Designing a minibinder for a plant EF-hand protein

The surface covered by the binder is largely helical, with hydrophobic side chains lying among charged and polar ones. It belongs to an EF-hand domain-containing protein from flowering plants (Mesangiospermae), and the binder is a 94-residue helical miniprotein.

Target sequence: MGKDLSNDQISSMKEAFTLFDTDGDGKISPSELGILMRSLGGNPTQAQLKSIIAEEKLTSPFDFNRFMELMSKHLKPEPFDRQLRDAFKVLDKDGTGFVVVSDLKHILTSIGEKLEPSEFDEWIREVDAGSDGKIRYEDFIARMVAK

Starting binder sequence: SEEAEEAAEIVDELLDLVNDPDGTPSELRRAMRRFIRQPKNPEYLYPGVKLYLVMMRYFAARRNGADDERLRRIRRRVLRSALTLYLYIAARDR

The predicted pose of the binder on its target:
């Protein structure tokens, strides 16, 4: 149970809440709880979401203080490597375990030109070392996590 | 697809704003609200919000005078989040 929130966690929760409070009335709908939890790094199932809503009696829009309480009690963040693996699995519809080097290189080049060229060049070299124009994305994930 | 191309263009706009020394949190939030309002596969909606959140952390750290090491750490998280989102966008085109 996450009862002690860091300042970074509180700030992220406030920004997520503000993003979805489009009416500016200081409240968000229970229907948005799942998206917010996933955006903050959790991975609740639909059954878990229904259980939380029932346990907490969330029948109407709620304010930020209530939202922080819910996240402190119920949010269980997943590690980054699992999130990245899930994204690769969606792209890898045939379950090959591989990604086409040119596709990954294009994505990395687009991002690296804007953010961190020096670190990015290292990742490009690792992608270019792939055989048959493909790279096993579990190997790529392992190298990204180690850095 | 046109949906995936529009999403990628908005992500590029977000990345441009995070690198702009004159960029503001309000501009980033407005761009992100355009992203969440577009018809899209729900599967990449949450990675988009996650990217936005780490970008807002970068803005806050820069405004508060964080040193280069902290800014580089946050930029790496921005990079990782952007990669995750672009993978989901690419999957939509397939």
């Amino acid at each position: 149970m996450g009862k002690d929130l860091s300042n970074d966690q509180i700030s992220s929760m406030k920004e997520a809440f503000t993003l979805f409070d489009t009416d500016g009335d200081g409240k968000i709908s229970p229907s948005e709880l799942g998206i917010l939890m996933r955006s903050l790094g959790g991975n609740p199932t639909q059954a878990q979401l229904k259980s939380i809503i029932a346990e907490e009696k969330l029948t109407s829009p709620f304010d930020f203080n209530r939202f922080m309480e819910l996240m402190s009690k119920h949010l269980k963040p997943e590690p980054f490597d699992r999130q990245l693996r899930d994204a690769f699995k969606v792209l890898d519809k045939d379950g090959t375990g591989f990604v086409v080097v040119s596709d990954l290189k294009h994505i990395l080049t687009s991002i690296g030109e804007k953010l961190e060229p020096s670190e990015f060049d290292e990742w490009i070299r690792e992608v270019d070392a792939g055989s048959d124009g493909k790279i096993r994305y579990e190997d790529f994930i392992a190298r990204m996590v180690a850095k | 697809s046109e949906e995936a191309e529009e999403a990628a263009e908005i992500v590029d706009e977000l990345l441009d704003l995070v690198n702009d020394p004159d960029g503001t949190p309000s501009e980033l939030r407005r761009a992100m609200r355009r992203f969440i309002r577009q018809p899209k596969n729900p599967e990449y909606l949450y990675p988009g919000v996650k990217l936005y959140l780490v970008m807002m952390r970068y803005f806050a750290a820069r405004r508060n005078g964080a040193d280069d090491e902290r800014l580089r750490r946050i930029r790496r998280r921005v990079l990782r989040s952007a990669l995750t989102l672009y993978l989901y966008i690419a999957a939509r085109d397939r």

All structures and binding effects here are computed, and none is measured. Each candidate carries substitutions in the binder and is compared with the parent sequence, the best design up to that point.

1. Problem: What does A91S, near the end of helix 4, do to binding?

Solution: It is predicted to be neutral, and the parent sequence stays. Like alanine, serine touches the target's Val90 and Leu91 and makes a backbone hydrogen bond to Lys93. That bond needs no particular side chain, and the small hydroxyl appears to add little.

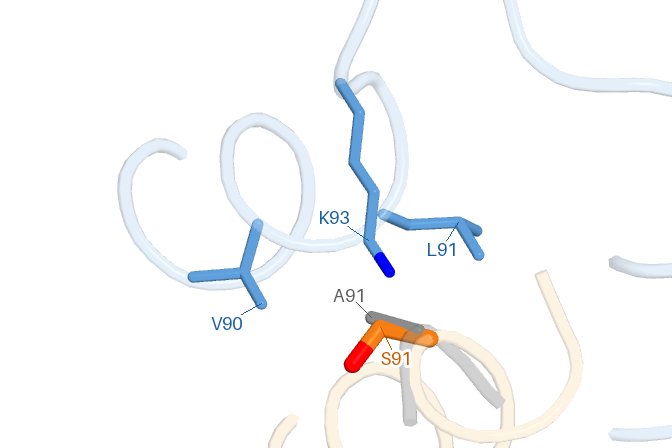
A91S beside target Val90, Leu91 and Lys93, with the old side chain gray, the new one orange and target residues blue. These views use one predicted model apiece and draw its polar contacts as dashes; the text follows the consensus of the predictions, so the two can differ.

2. Problem: How does Y52I in helix 3 fare?

Solution: It is predicted to be strongly deleterious and is dropped. The binder's Tyr52 hydrogen-bonds to the target's Glu15 and rests against Leu19, whereas the candidate yields no reliable model of the complex. Shorter and without a hydroxyl, isoleucine probably cannot serve both neighbors.

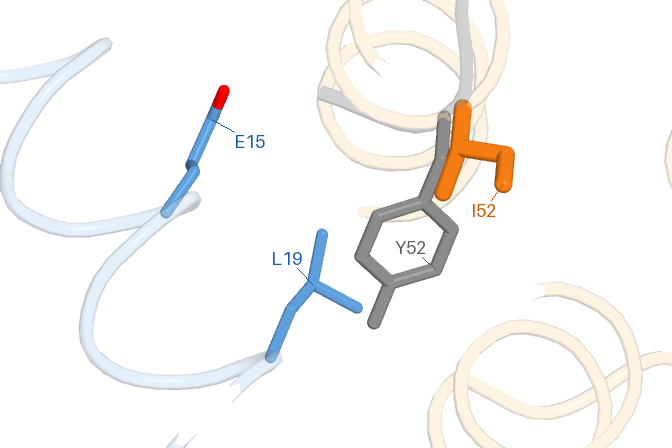
Y52I with target Glu15 and Leu19.

3. Problem: What follows from L79F in helix 4?

Solution: Computed binding goes up, and this candidate becomes the parent sequence. Leucine touches the target's Ile111, Leu115 and Trp123; phenylalanine keeps these contacts and also reaches Leu108. The larger ring probably fills this hydrophobic pocket more completely.

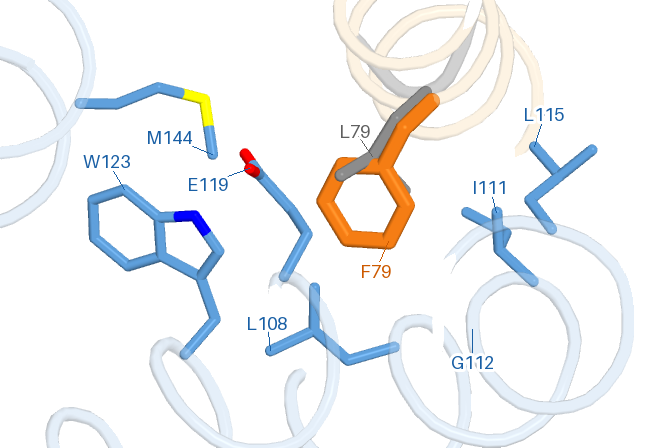
L79F among target residues including Leu108, Ile111, Leu115 and Trp123.

4. Problem: What is the joint effect of L15F, R29Y and K50R, in helices 1, 2 and 3 respectively?

Solution: The set is predicted to be beneficial and is carried forward. The binder's Phe15 retains leucine's contacts with target Lys114 and Leu115. Its Tyr29 gives up arginine's salt bridge to target Glu15, keeps Thr18 and gains Leu19. Its Arg50 preserves lysine's contact with target Ser39 and hydrogen bond to Gln83, adding a bond to the Arg38 backbone. Extra nonpolar contact and hydrogen bonding may both help, but no single substitution can be credited.

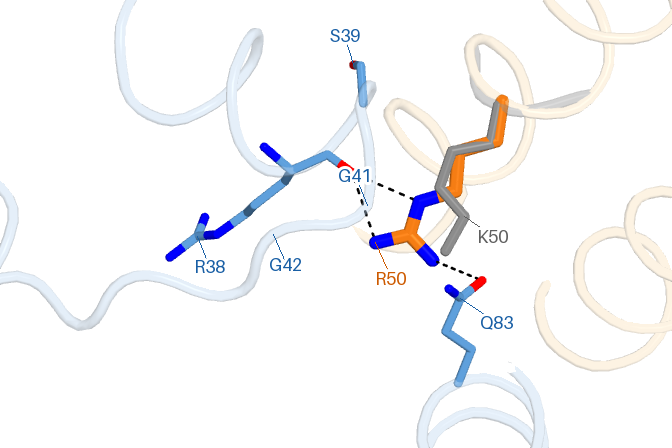
K50R with target Arg38, Ser39, Gly41, Gly42 and Gln83.

5. Problem: What happens when F15Y in helix 1 is combined with R75D and A90H in helix 4?

Solution: Computed binding goes down sharply, with no dependable bound structure, so the parent sequence stands. There, binder Phe15 lies against target Lys114 and Leu115, binder Arg75 grazes Leu115, and binder Ala90 brushes Leu91 and Ile107. Each substitution changes polarity or charge near hydrophobic target residues, and this candidate cannot separate their effects.

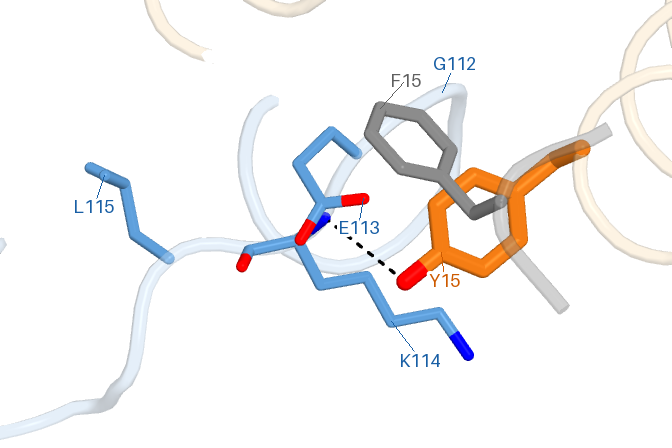
F15Y with target Gly112, Glu113, Lys114 and Leu115.

6. Problem: How does Y46R in helix 3 affect binding?

Solution: The substitution is predicted to be highly deleterious and is discarded. Tyrosine lies against the target's Arg38, while arginine instead touches Gly41 and hydrogen-bonds to the Glu78 backbone. The binder shifts, and its Asp12 and Asn19 lose their polar bonds to target Lys114. Repulsion between the two arginines is a plausible cause.

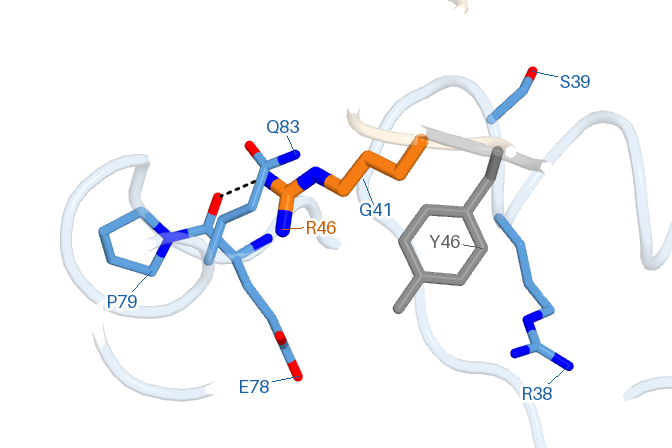
Y46R with target residues including Arg38, Gly41 and Glu78.

7. Problem: What does R75I in helix 4 do?

Solution: Computed binding goes down steeply and no trustworthy complex emerges, leaving the parent sequence in place. The binder's Arg75 only skims target Leu115, so its contacts do not explain a loss this large.

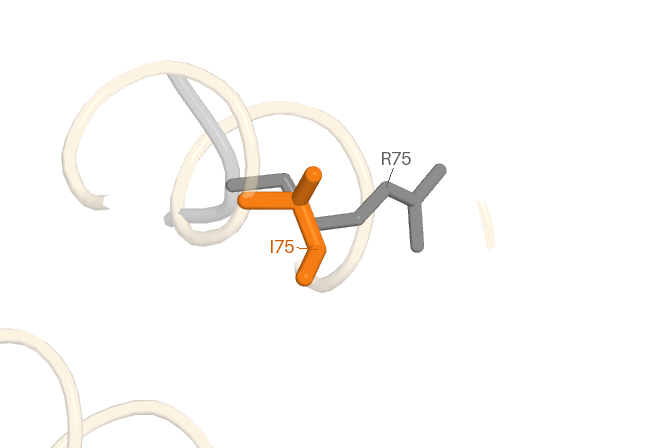
R75I, with no target residue near enough to be drawn.

8. Problem: What is the effect of F15Y alone, in helix 1?

Solution: It is predicted to be strongly deleterious and is not kept. Tyrosine still touches the target's Lys114 but loses Leu115, and the salt bridges from binder Asp12 to Lys114 and binder Arg70 to target Asp8 disappear. The added hydroxyl seems poorly accommodated where leucine and phenylalanine both fit. This substitution could by itself account for candidate 5.

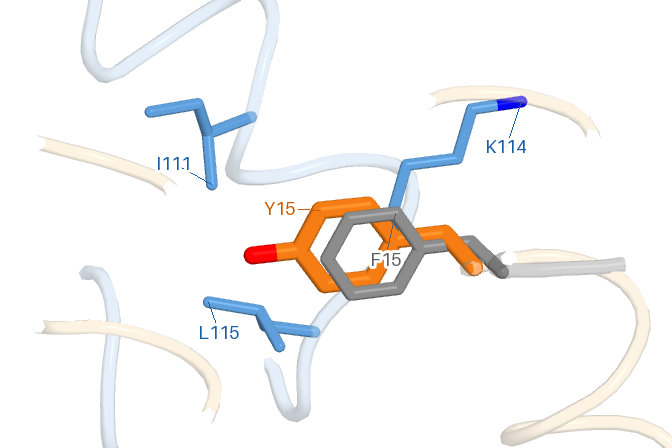
F15Y with target Ile111, Lys114 and Leu115.

9. Problem: How do R70F, A82L and Y88R, all in helix 4, perform together?

Solution: Computed binding goes down by a wide margin, the binder cannot be placed reliably, and the set is dropped. In the parent sequence, Arg70 forms a salt bridge with target Asp8, Ala82 meets target Ile111, and Tyr88 covers target Ala87 and Val90. A lost charge pair, crowding, or a new charge on a nonpolar patch could each be responsible.

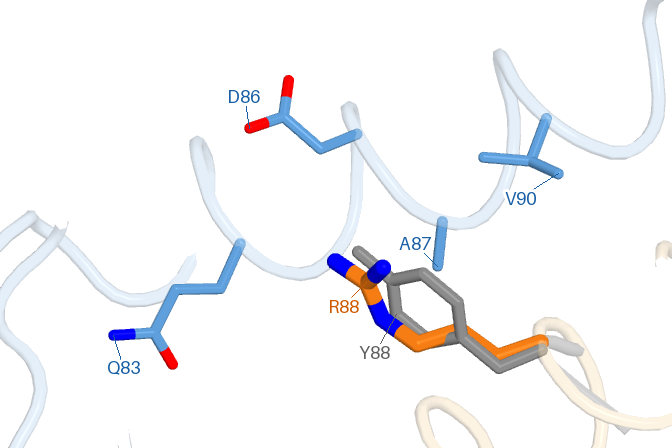
Y88R with target Gln83, Asp86, Ala87 and Val90.

10. Problem: What comes of F15H, R57K and L83K, in helices 1, 3 and 4 respectively?

Solution: The trio is predicted to be severely deleterious, gives no credible complex and is set aside. In the parent sequence, Phe15 contacts target Lys114 and Leu115, Arg57 touches target Asp8 and Ser11 and hydrogen-bonds to Ser12, and Leu83 sits against target Leu84 and Phe140. Burying lysine in that last site is likely to be costly, though the other substitutions may contribute.

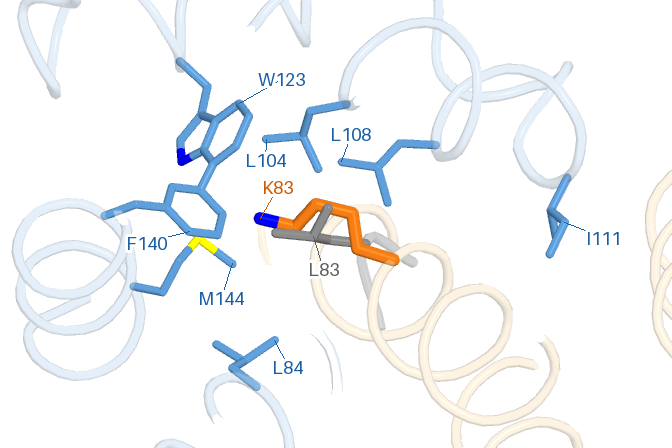
L83K among target residues including Leu84, Phe140 and Met144.

11. Problem: What does T84V in helix 4 change?

Solution: Computed binding goes up, making this the new parent sequence. Threonine only brushes the target's Phe80, Gln83, Leu84 and Ala87, whereas valine settles against Leu84. Replacing a hydroxyl with a methyl group preserves the shape and probably suits these mostly nonpolar surroundings. Elsewhere, binder Arg50 gains a hydrogen bond to the target's Gly42 backbone, and binder Arg57 a salt bridge to Glu15.

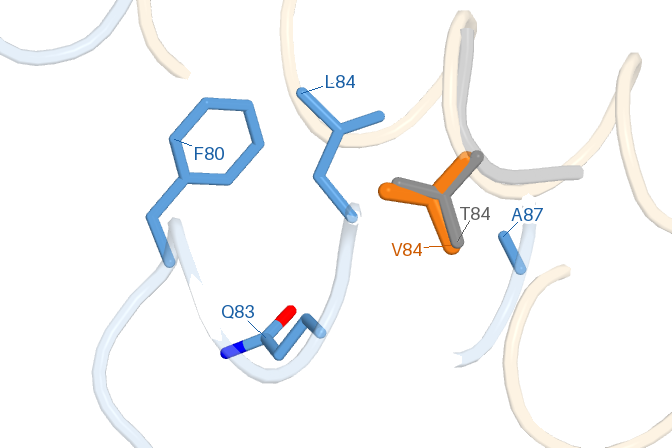
T84V with target Phe80, Gln83, Leu84 and Ala87.

12. Problem: How does M56R in helix 3 compare?

Solution: It is predicted to be neutral, so methionine stays. Both side chains lie against the target's Glu15, and arginine adds a salt bridge to it. The bridge may barely repay the cost of shedding water, especially as binder Arg57 already pairs with this glutamate in the parent sequence.

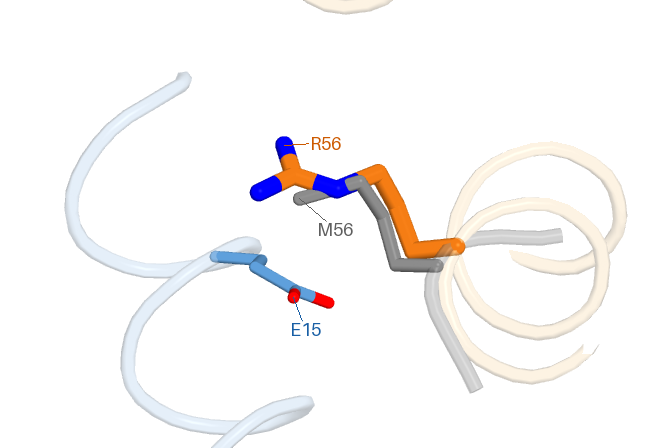
M56R with target Glu15.

13. Problem: What results from I36F, V49K and A82W, in helices 2, 3 and 4 respectively?

Solution: Computed binding goes down greatly, no convincing bound arrangement is found, and the parent sequence is retained. Its Ile36 and Val49 both contact the target's Leu19 and Phe20, with Val49 also touching Ser39, while its Ala82 faces target Ile111. Added bulk or a buried charge could disrupt these hydrophobic contacts, but their shares are unknown.

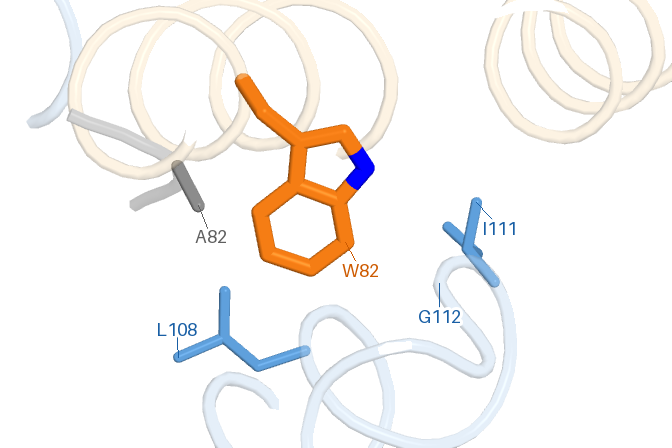
A82W with target Leu108, Ile111 and Gly112.

14. Problem: What is the outcome of Y86F in helix 4?

Solution: Computed binding is about unchanged, and tyrosine is kept. Phenylalanine preserves the contacts with the target's Ile107 and Ile111 and also touches Lys114. The tyrosine hydroxyl therefore seems dispensable.

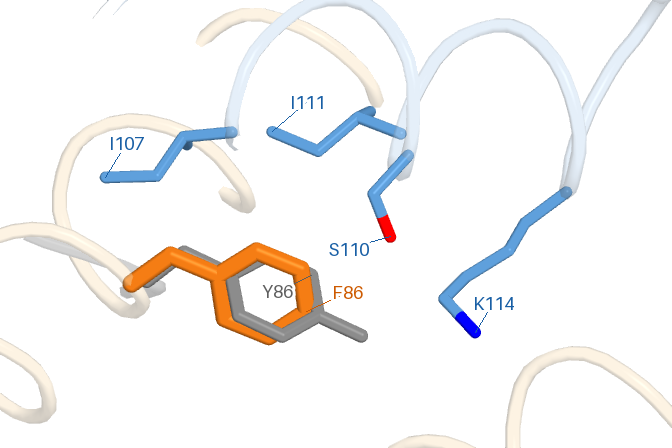
Y86F with target Ile107, Ser110, Ile111 and Lys114.

15. Problem: What does R76M in helix 4 do to binding?

Solution: The substitution is predicted to be neutral and is not adopted. Although binder Arg76 pairs with target Glu119 in the starting model, it has no persistent target contact in the current parent sequence. Neither does methionine, which probably explains the indifference.

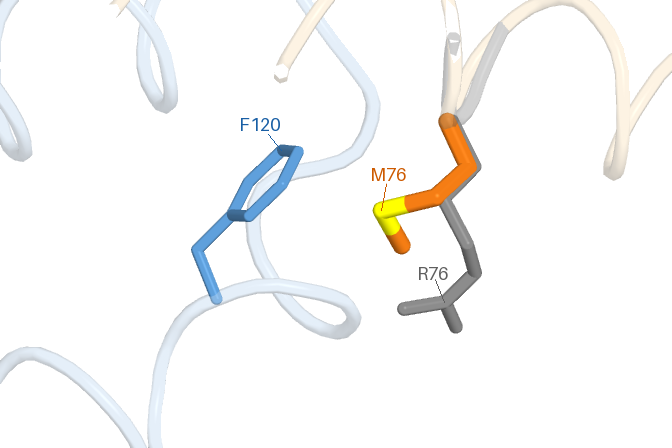
R76M with target Phe120.

16. Problem: How do V49T and R57Q in helix 3 fare alongside L87F in helix 4?

Solution: Computed binding goes down, and the set is dropped. The binder's Thr49 keeps target Ser39 but loses Leu19 and Phe20. Its Gln57 keeps the hydrogen bond to target Ser12 but loses the salt bridges to Asp8 and Glu15. Its Phe87 adds target Leu84, Leu91 and Leu104 to leucine's Ala87, Phe88 and Ile107. The losses may outweigh this wider contact, although the ring itself could be too bulky.

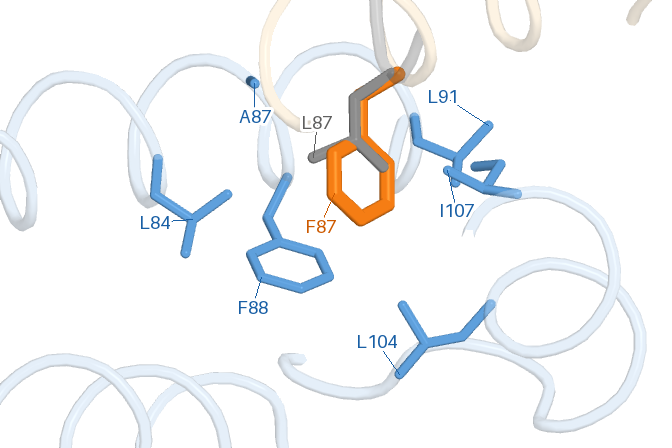
L87F with target Leu84, Ala87, Phe88, Leu91, Leu104 and Ile107.

17. Problem: What effect does Y86M have in helix 4?

Solution: It is predicted to be neutral, and the parent sequence remains. Methionine covers the target's Ile107 and Ile111 as tyrosine does. Together with Y86F, this suggests that the site needs a sizeable hydrophobic side chain, aromatic or not.

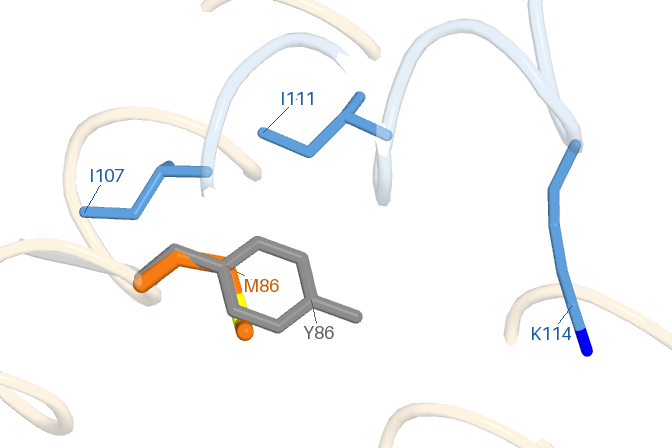
Y86M with target Ile107, Ile111 and Lys114.

18. Problem: What happens with R50N in helix 3?

Solution: This substitution is predicted to be deleterious and is not carried forward. Arginine hydrogen-bonds to the target's Gln83 and the backbones of Arg38 and Gly42, while touching Ser39 and Gly41. Asparagine bonds only to the Ser39 backbone. It is probably too short to span the site, whereas both lysine and arginine can reach Gln83.

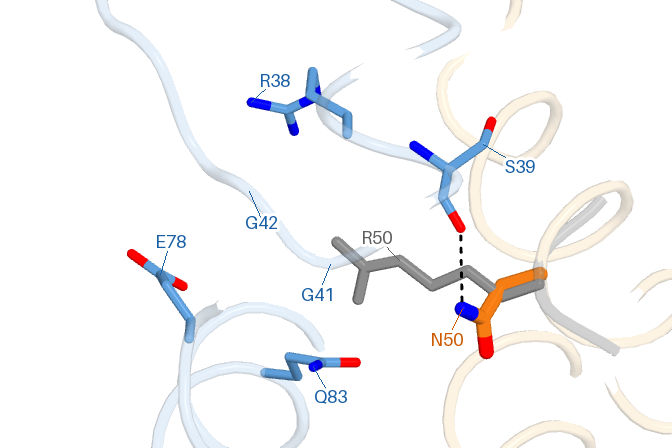
R50N with target residues including Arg38, Ser39, Gly42 and Gln83.

The best design overall is candidate 11, which carries L15F, R29Y, K50R, L79F and T84V. Its modelled interface is confident, and its predicted binding is far better than that of the starting design.

Final binder sequence: SEEAEEAAEIVDELFDLVNDPDGTPSELYRAMRRFIRQPKNPEYLYPGVRLYLVMMRYFAARRNGADDERLRRIRRRVFRSALVLYLYIAARDR

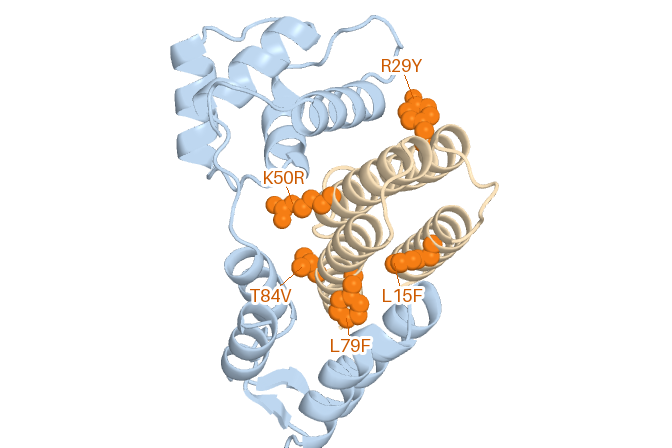
The final complex, with the target pale blue, the binder pale orange and side chains that differ from the start as orange spheres.

The predictions favor a binder that lays hydrophobic side chains from helix 4 along the target's nonpolar surface. They prefer phenylalanine at binder position 79, against target Leu108, Ile111, Leu115 and Trp123, and valine at 84, against target Leu84. Binder Ala82, Leu83, Leu87 and Tyr88 extend this face, though they are only varied in combinations. Position 86 accepts tyrosine, phenylalanine or methionine.

A second patch, around target Leu19 and Phe20, is covered by binder Tyr29, Ile36, Val49 and Tyr52. Around these patches, the models favor a nonpolar side chain at binder position 15 beside target Leu115, tyrosine at 46 against target Arg38, and the long reach of arginine at 50. Binder Arg57 and Arg70 complement the acidic surface at target Asp8 and Glu15, but a further salt bridge from position 56 brings no predicted gain.

The single substitutions to avoid in these predictions are F15Y, Y46R, R50N, Y52I and, for reasons the contacts leave unclear, R75I. The combinations also suggest caution about putting charge at binder positions 49, 83 or 88, or bulk at 82.